Tuning a minibinder against a Sphingomonas DUF3833 protein

The starting design is a 71-residue minibinder that rests its second, third and fourth helices against strands and loops of its target, a DUF3833 family protein from an unclassified Sphingomonas.

Target sequence: MPVPPRGEAAGHPFDPIAFFDGHTQGNGRLKALMSGMRTVRVSGEGKTIDGTLTLVQRVEQEGKAARTRRWHLRQVAPGHYAGDLSDAAGPVTADISGNRLHIRFNAKGGFAVEQWLVLQPGGRAAQNHLVVRKFGIRVAVLDETIRKID

Starting binder: SREEMERLAAEHARRLREAGDSSGDAEQDGFLAFFRDYARRQGLDPESVVENDDALFARLLRTFRRKLAER

Modelled complex:
Amino acid sequence: MPVPPRGEAAGHPFDPIAFFDGHTQGNGRLKALMSGMRTVRVSGEGKTIDGTLTLVQRVEQEGKAARTRRWHLRQVAPGHYAGDLSDAAGPVTADISGNRLHIRFNAKGGFAVEQWLVLQPGGRAAQNHLVVRKFGIRVAVLDETIRKID
Amino acid sequence: SREEMERLAAEHARRLREAGDSSGDAEQDGFLAFFRDYARRQGLDPESVVENDDALFARLLRTFRRKLAER
Repeated sequence: MPVPPRGEAAGHPFDPIAFFDGHTQGNGRLKALMSGMRTVRVSGEGKTIDGTLTLVQRVEQEGKAARTRRWHLRQVAPGHYAGDLSDAAGPVTADISGNRLHIRFNAKGGFAVEQWLVLQPGGRAAQNHLVVRKFGIRVAVLDETIRKID
Repeated sequence: SREEMERLAAEHARRLREAGDSSGDAEQDGFLAFFRDYARRQGLDPESVVENDDALFARLLRTFRRKLAER
């Protein structure tokens, strides 16, 4: 289910810079290659200066050491965003359609990553479906709820 | 070995064809079943192969796809 159904407007278009500014907490479950489900918790701190979001995330995955990653994200055209991520091997791009956000990047190690976020009613939570591929084969899937906590 | 890789790929490809589901998800699941089976028989950790051995991962994928395309 790489593309969520269209047709739901939650009253607010998804503004990823505004959503991730401040503190966010993600909780989800990861299914990695041939392993069972693992819990994932992501704490985020975002700060926006001159239209650029800097987001630092601490990622805690069951059975693995905690790690930190850093995003930079800015709007480059109406509904279009670009930036970088410390885990990425190249640029990050993202686009919105109503309450939906589609993020794409290549991660180090030859992995292609796509994320689809759907902003929930009230604008304080998003559902995130993330898929990791290697050579076109889906090797991990994360389903996560991300909440603004300030 | 190459012979074992090709034999297992053919076996898993046949199972996929006999199931009658040609969706992309079925192909991926079929490949992953083959990959897991091969790794087990070789004493390899599948996660380590995905992370650290691109050449083997690619070769397994090519072999499976070739066998799937055969009649």

The binder's Phe31, Leu32, Phe35, Val50, Phe57 and Leu61 meet a hydrophobic patch formed by target Leu33, Met34, Phe111, Phe135 and Ile137. Binder Asp25, Glu47 and Asp54 add salt bridges to basic target residues. All structures and binding effects here are computed, and only experiments could confirm them.

Would S1D/Q28N disrupt binding to the target?

Result: No, it greatly enhances predicted binding and becomes the current lead. In helix 2, the shorter Asn28 keeps glutamine's contact with target Ile137 and its hydrogen bond to the Arg138 backbone, and also leans on Arg138. Binder position 1 has no lasting target contact either way, so a snugger fit at 28 is plausible, but neither mutation is tested alone.

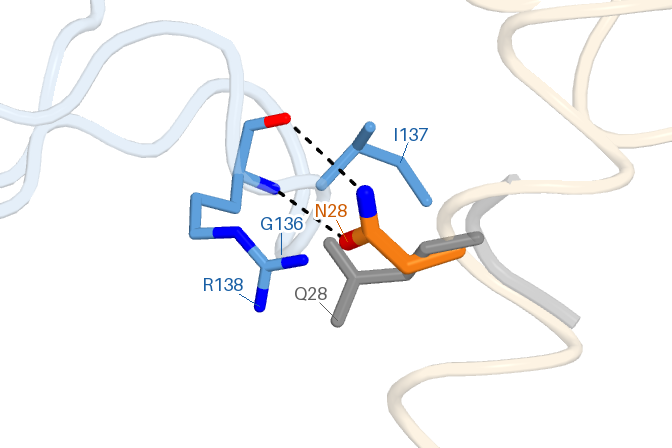
Q28N beside target Ile137 and Arg138, with the old side chain gray, the new one orange and target residues blue. In every panel, a dashed line is a polar contact in that particular model; the description keeps to bonds found in a majority of the models.

Does V50Y raise binding?

Result: It doesn't; it lowers predicted binding. Val50, in binder helix 3, touches target Met34 and Phe111 and makes a backbone hydrogen bond to Lys134. Tyrosine keeps all this and reaches target Val139, so the extra contact may come at the price of crowding.

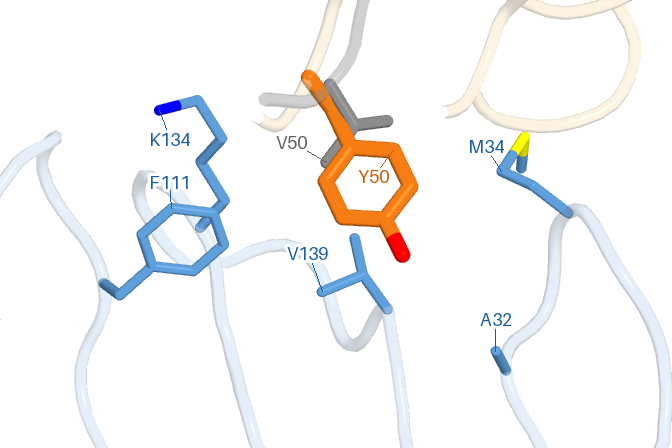
V50Y among target Met34, Phe111, Lys134 and Val139.

Could F57V boost affinity for the target?

Result: No, it is predicted to reduce binding sharply. Phe57, in binder helix 4, lies against target Lys134, Phe135 and Ile137. With valine, the binder sits differently and this residue meets target Leu33 instead, suggesting that the large ring anchors the original arrangement.

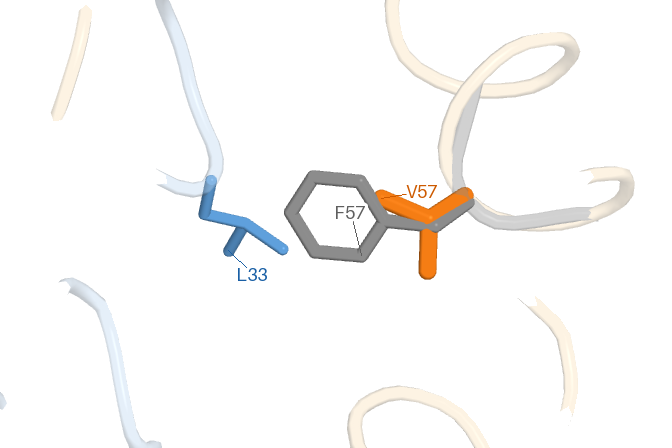
F57V near target Leu33, with the old binder laid onto the new pose.

How does D54L compare with the current lead?

Result: It roughly matches the lead in predicted binding and is not kept. Asp54, in binder helix 4, forms a salt bridge with target Lys134 and touches Phe135. Leucine rests against both, so nonpolar contact may make up for the lost charge pair.

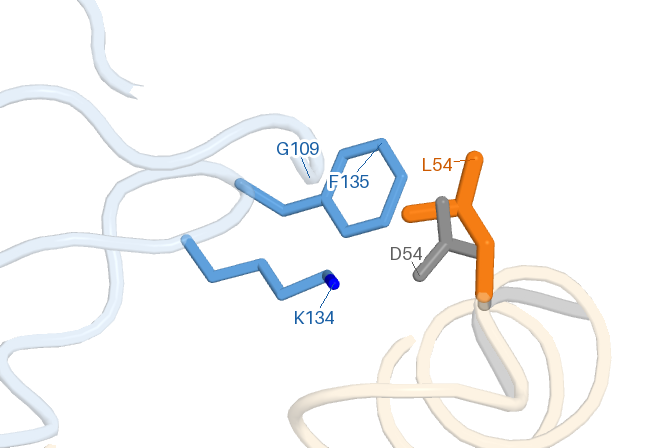
D54L beside target Lys134 and Phe135.

Does the D54W/A58S variant bind more tightly or more loosely than the current lead?

Result: More loosely, by prediction. Tryptophan gives up the salt bridge and spreads over target Gly109, Gly110, Lys134 and Phe135. Serine, a turn along helix 4, retains alanine's contact with target Phe135. Either the added bulk or a hydroxyl beside that ring could be responsible.

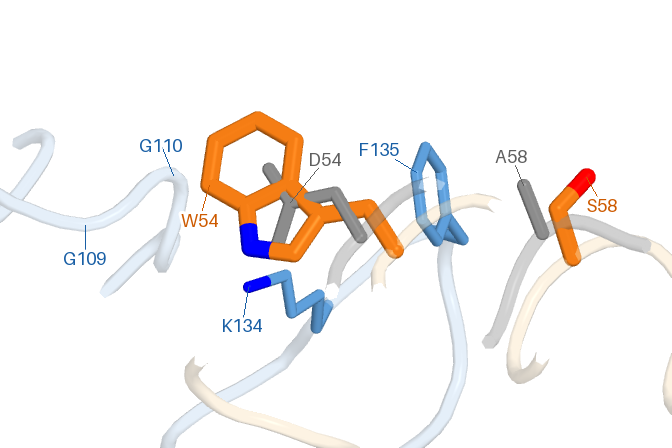
D54W/A58S with target Gly109, Gly110, Lys134 and Phe135.

What happens to binding in the D54L/F57Y variant?

Result: It is predicted to go down. Binder Leu54 touches only target Phe135, with no salt bridge. Binder Tyr57 stays against target Lys134 and Phe135 and hydrogen-bonds to the Lys134 backbone, but loses Ile137. Since D54L alone is neutral, the tyrosine, or its pairing with leucine, appears to carry the cost.

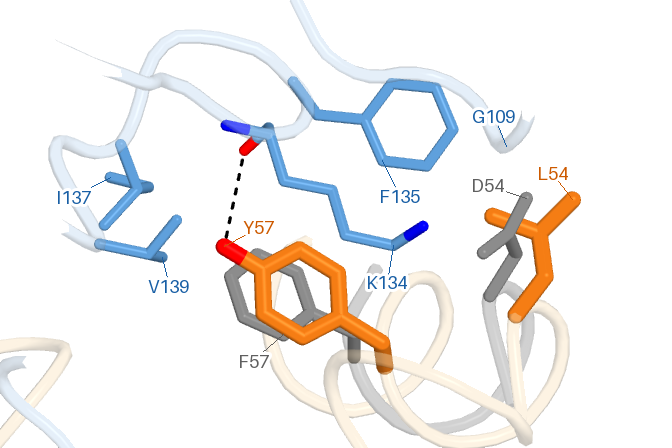
D54L/F57Y near target Lys134, Phe135 and Ile137.

Would F35L/A58R disrupt binding?

Result: No, predicted binding looks undisturbed, and the lead stays. In helix 2, leucine lets go of target Met34, which phenylalanine touches. Binder Arg58 meets target Phe135 just as alanine does. Both mutations may be harmless, or their effects may cancel.

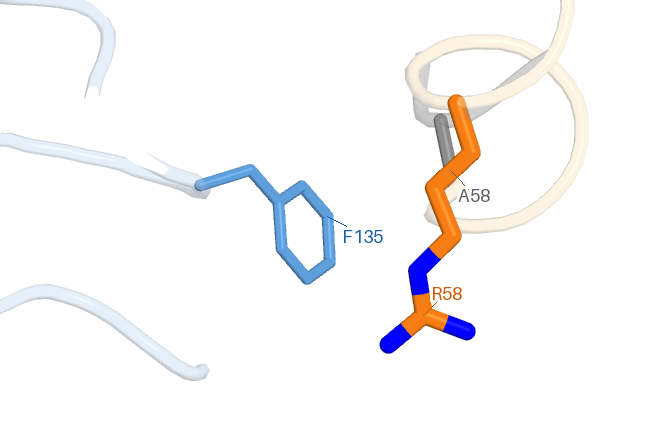
A58R beside target Phe135.

Does D54E/L61F raise binding?

Result: It doesn't; computed binding falls. Glutamate keeps the negative charge and touches target Lys134 and Phe135, yet the salt bridge is gone. In helix 4, Phe61 takes over leucine's contact with target Ile137. Losing that bridge is tolerated in D54L, so the bulkier ring or an unpaired charge may be the trouble.

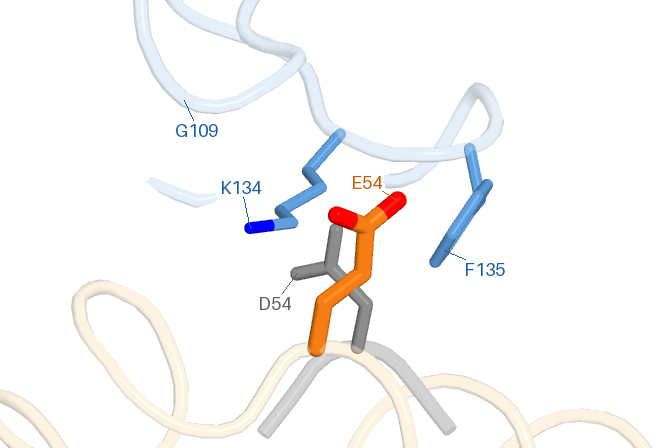
D54E near target Lys134 and Phe135.

Could V50R boost affinity?

Result: No, modelled binding drops steeply. Arginine retains target Phe111 and the backbone bond to Lys134, while trading Met34 for Leu33 and Val139. As with tyrosine, size may be a problem, now compounded by a charge among hydrophobic groups.

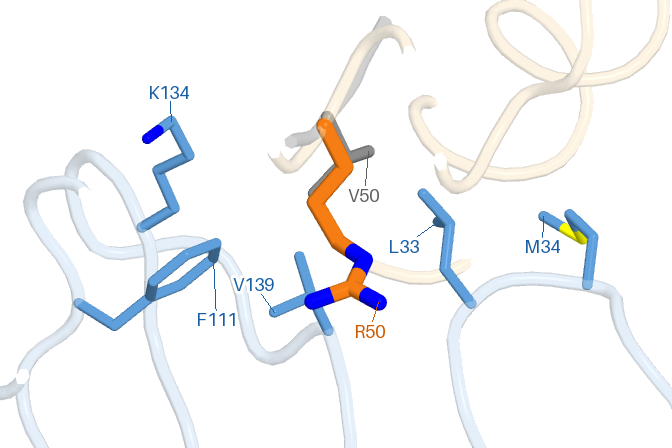
V50R among target Leu33, Met34, Phe111 and Val139.

How does L32E fare against the current lead?

Result: It underperforms in predicted binding. Leu32, in binder helix 2, nestles against target Leu33, Met34 and Ile137. Glutamate loses the isoleucine and probably pays to shed water from its carboxylate in these oily surroundings.

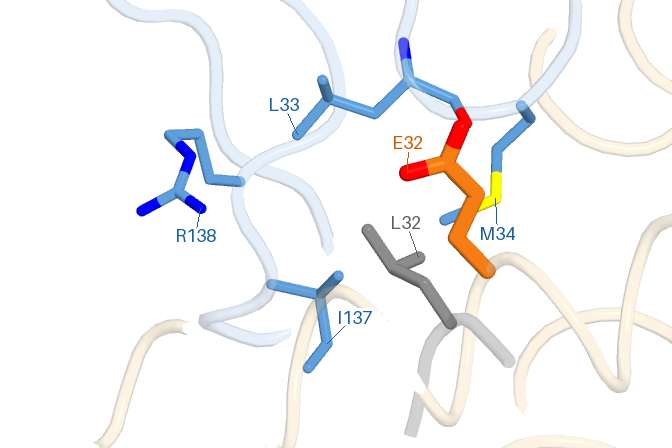
L32E near target Leu33, Met34 and Ile137.

Would you expect F35W/L61F to bind more tightly or more loosely than the lead?

Result: Far more loosely, in the prediction. Binder position 35 switches from target Met34 to Leu33, while position 61 touches target Phe135 as well as Ile137. The contacts alone don't explain so large a loss, though enlarging both side chains may strain the fit.

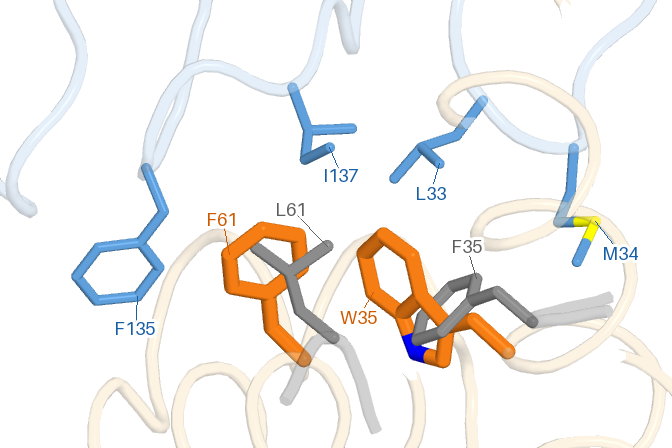
F35W/L61F with target Leu33, Met34, Phe135 and Ile137.

What happens to binding with R36P/F57R?

Result: It is predicted to plunge, and the binder changes position. Binder residue 36 leaves target Met34 and the Leu33 backbone for Ile137, while residue 57 abandons target Lys134, Phe135 and Ile137 for Leu33. Proline may distort helix 2, and removing the ring echoes F57V, but the effects cannot be separated.

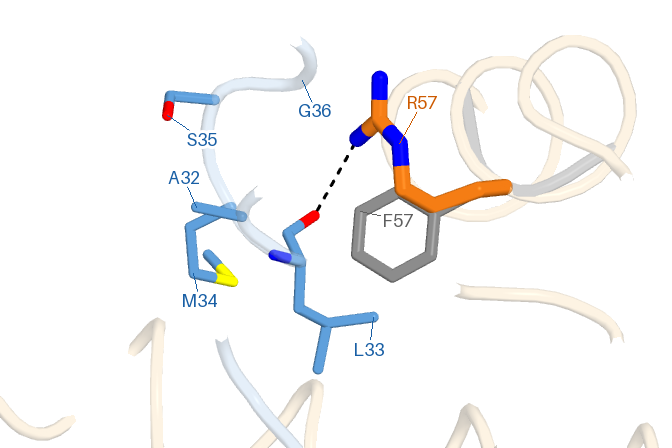
F57R near target Leu33 and Met34, with the old binder laid onto the new pose.

Would E27V/R36E disrupt binding?

Result: No, it enhances predicted binding and becomes the current lead. Both mutations lie in helix 2, where position 27 stays off the target. Arg36 touches target Met34 and hydrogen-bonds to the Leu33 backbone. Glu36 touches both and hydrogen-bonds to target Ser35 and the backbone of Met34 and Ser35. Binder Arg40 also gains a bond to that serine. A carboxylate suits a loop offering hydrogen-bond donors, although E27V may contribute too.

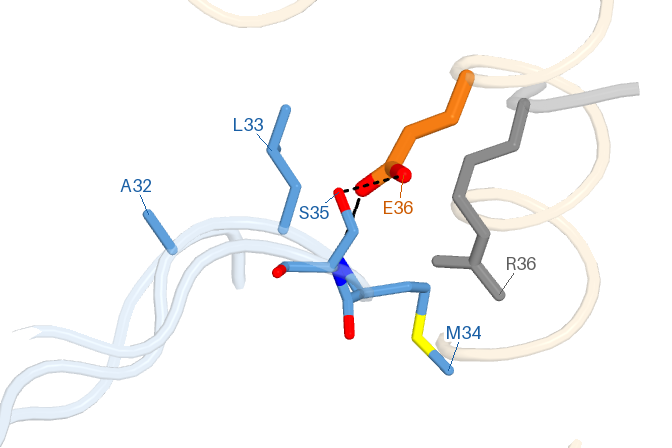
R36E beside target Leu33, Met34 and Ser35.

Does N28E raise binding?

Result: It doesn't; predicted binding is flat, so asparagine stays. Glutamate preserves the bond to the backbone of target Arg138, adds a salt bridge with that residue and touches Ile137. The new charge pair may only repay the cost of displacing water.

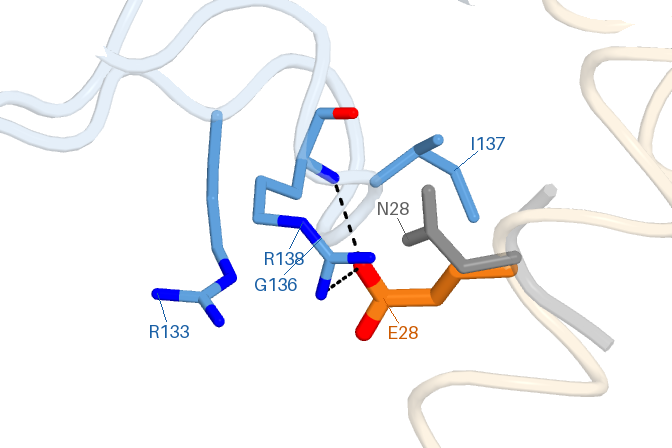
N28E beside target Ile137 and Arg138.

Could D29A/L32K boost affinity?

Result: No, it greatly reduces predicted binding. In helix 2, alanine removes Asp29's contact with target Met34 and its salt bridge with Arg138. Lysine, like glutamate at position 32, loses target Ile137 and brings charge to the hydrophobic patch. Binder Asn28 and Glu36 lose contacts too, and both mutations may share the blame.

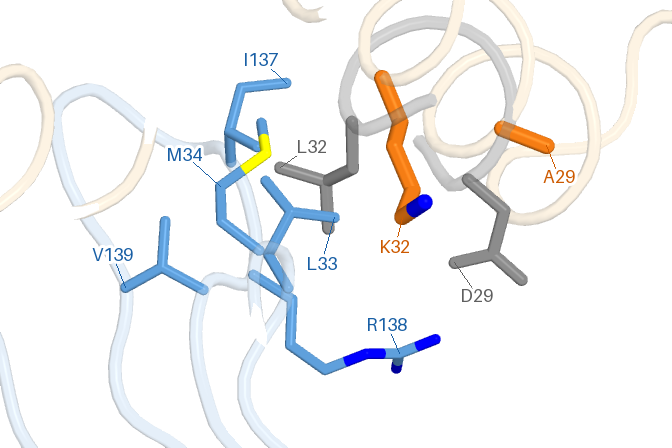
D29A/L32K near target Leu33, Met34, Ile137 and Arg138.

How does E36M compare with the current lead?

Result: It is predicted to bind about equally and is not adopted. Methionine still lies against target Leu33 and Met34 but lacks glutamate's hydrogen bonds. Hydrophobic contact plausibly compensates.

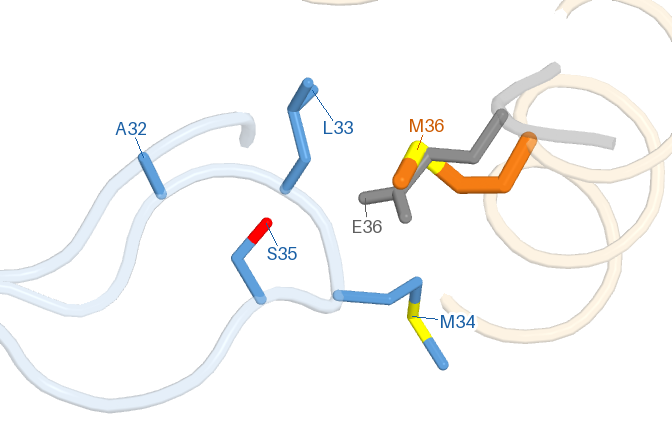
E36M beside target Leu33, Met34 and Ser35.

Does E36Q bind more tightly or more loosely than the lead?

Result: Neither; it is expected to bind about as well, and glutamate stays. Glutamine retains the contact and backbone bond with target Met34 but releases Leu33 and Ser35. As with methionine, the full hydrogen-bond network seems dispensable.

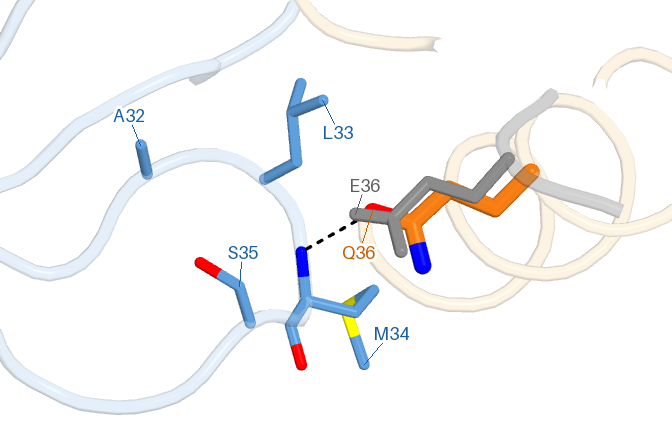
E36Q near target Met34 and Ser35.

What happens to binding in the N28S/F57Y variant?

Result: It is predicted to stay put, as does the lead. Serine reproduces asparagine's contacts with target Arg138. Tyrosine again bonds to the backbone of target Lys134, while losing Ile137 and Val139. Its better showing here than alongside D54L suggests that its effect depends on the rest of the binder.

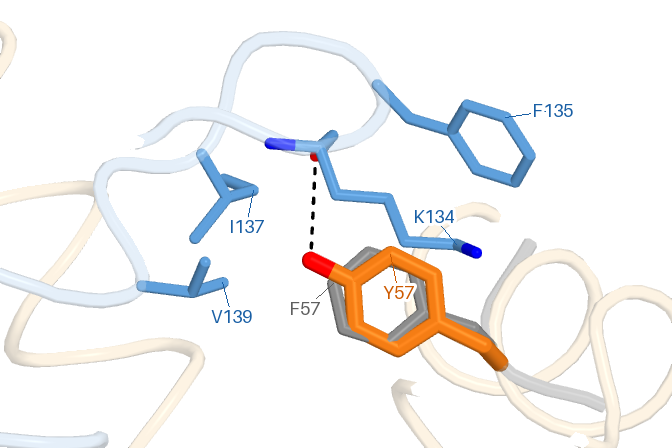
F57Y among target Lys134, Phe135, Ile137 and Val139.

Would F35L alone disrupt binding?

Result: No, it enhances predicted binding and becomes the current lead. Both side chains only graze target Leu33, so direct contact doesn't explain the gain. Binder Leu32 and Val50 now reach target Val139, hinting that the smaller residue lets the helices settle. The earlier, neutral F35L/A58R differs in both its second mutation and its parent design.

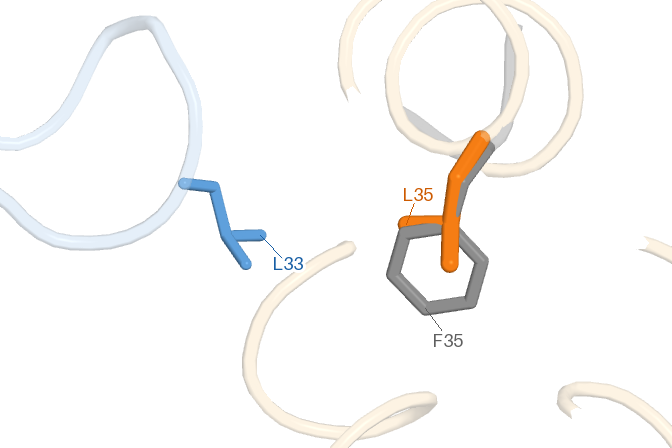
F35L near target Leu33.

The best design overall carries S1D/E27V/Q28N/F35L/R36E. It is predicted to bind far better than the start, with a confidently modelled interface.

Final binder: DREEMERLAAEHARRLREAGDSSGDAVNDGFLAFLEDYARRQGLDPESVVENDDALFARLLRTFRRKLAER

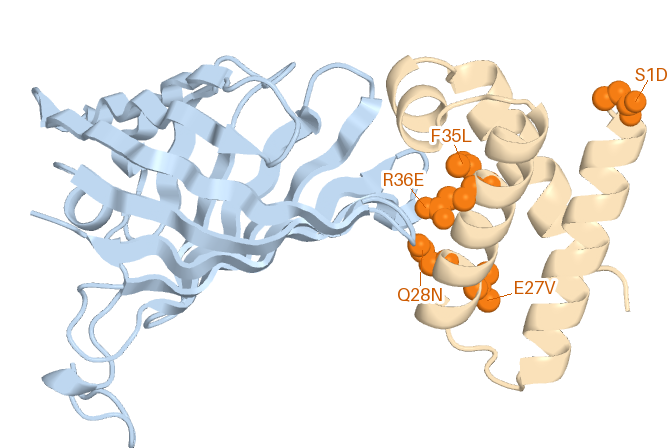
The final complex, with the target pale blue, the binder pale orange and side chains that differ from the start as orange spheres.

For this target, the predictions favor a well-fitted hydrophobic center. Binder position 57 does best with phenylalanine, spanning target Lys134, Phe135, Ile137 and Val139. Binder Leu32 covers target Leu33, Met34, Ile137 and Val139, a compact Val50 meets target Phe111, and binder Phe31 and Leu61 rest on target Ile137. At the edge, binder position 35 favors leucine over phenylalanine in the final setting.

Around that center, the predictions favor polar partners but allow more choice. Binder Asp25 and Asp29 pair with target Arg138, and binder Glu47 with target Arg38. Position 28 suits a side chain that hydrogen-bonds to the target's Arg138 backbone, position 36 accepts glutamate, glutamine or methionine, and position 54 takes aspartate or leucine. The predictions argue against charge at 32, large residues at 50 and losing the ring at 57. Less certainly, because they appear only in paired mutations, they also disfavor phenylalanine at 61, tryptophan at 35 or 54, proline at 36 and removing Asp29.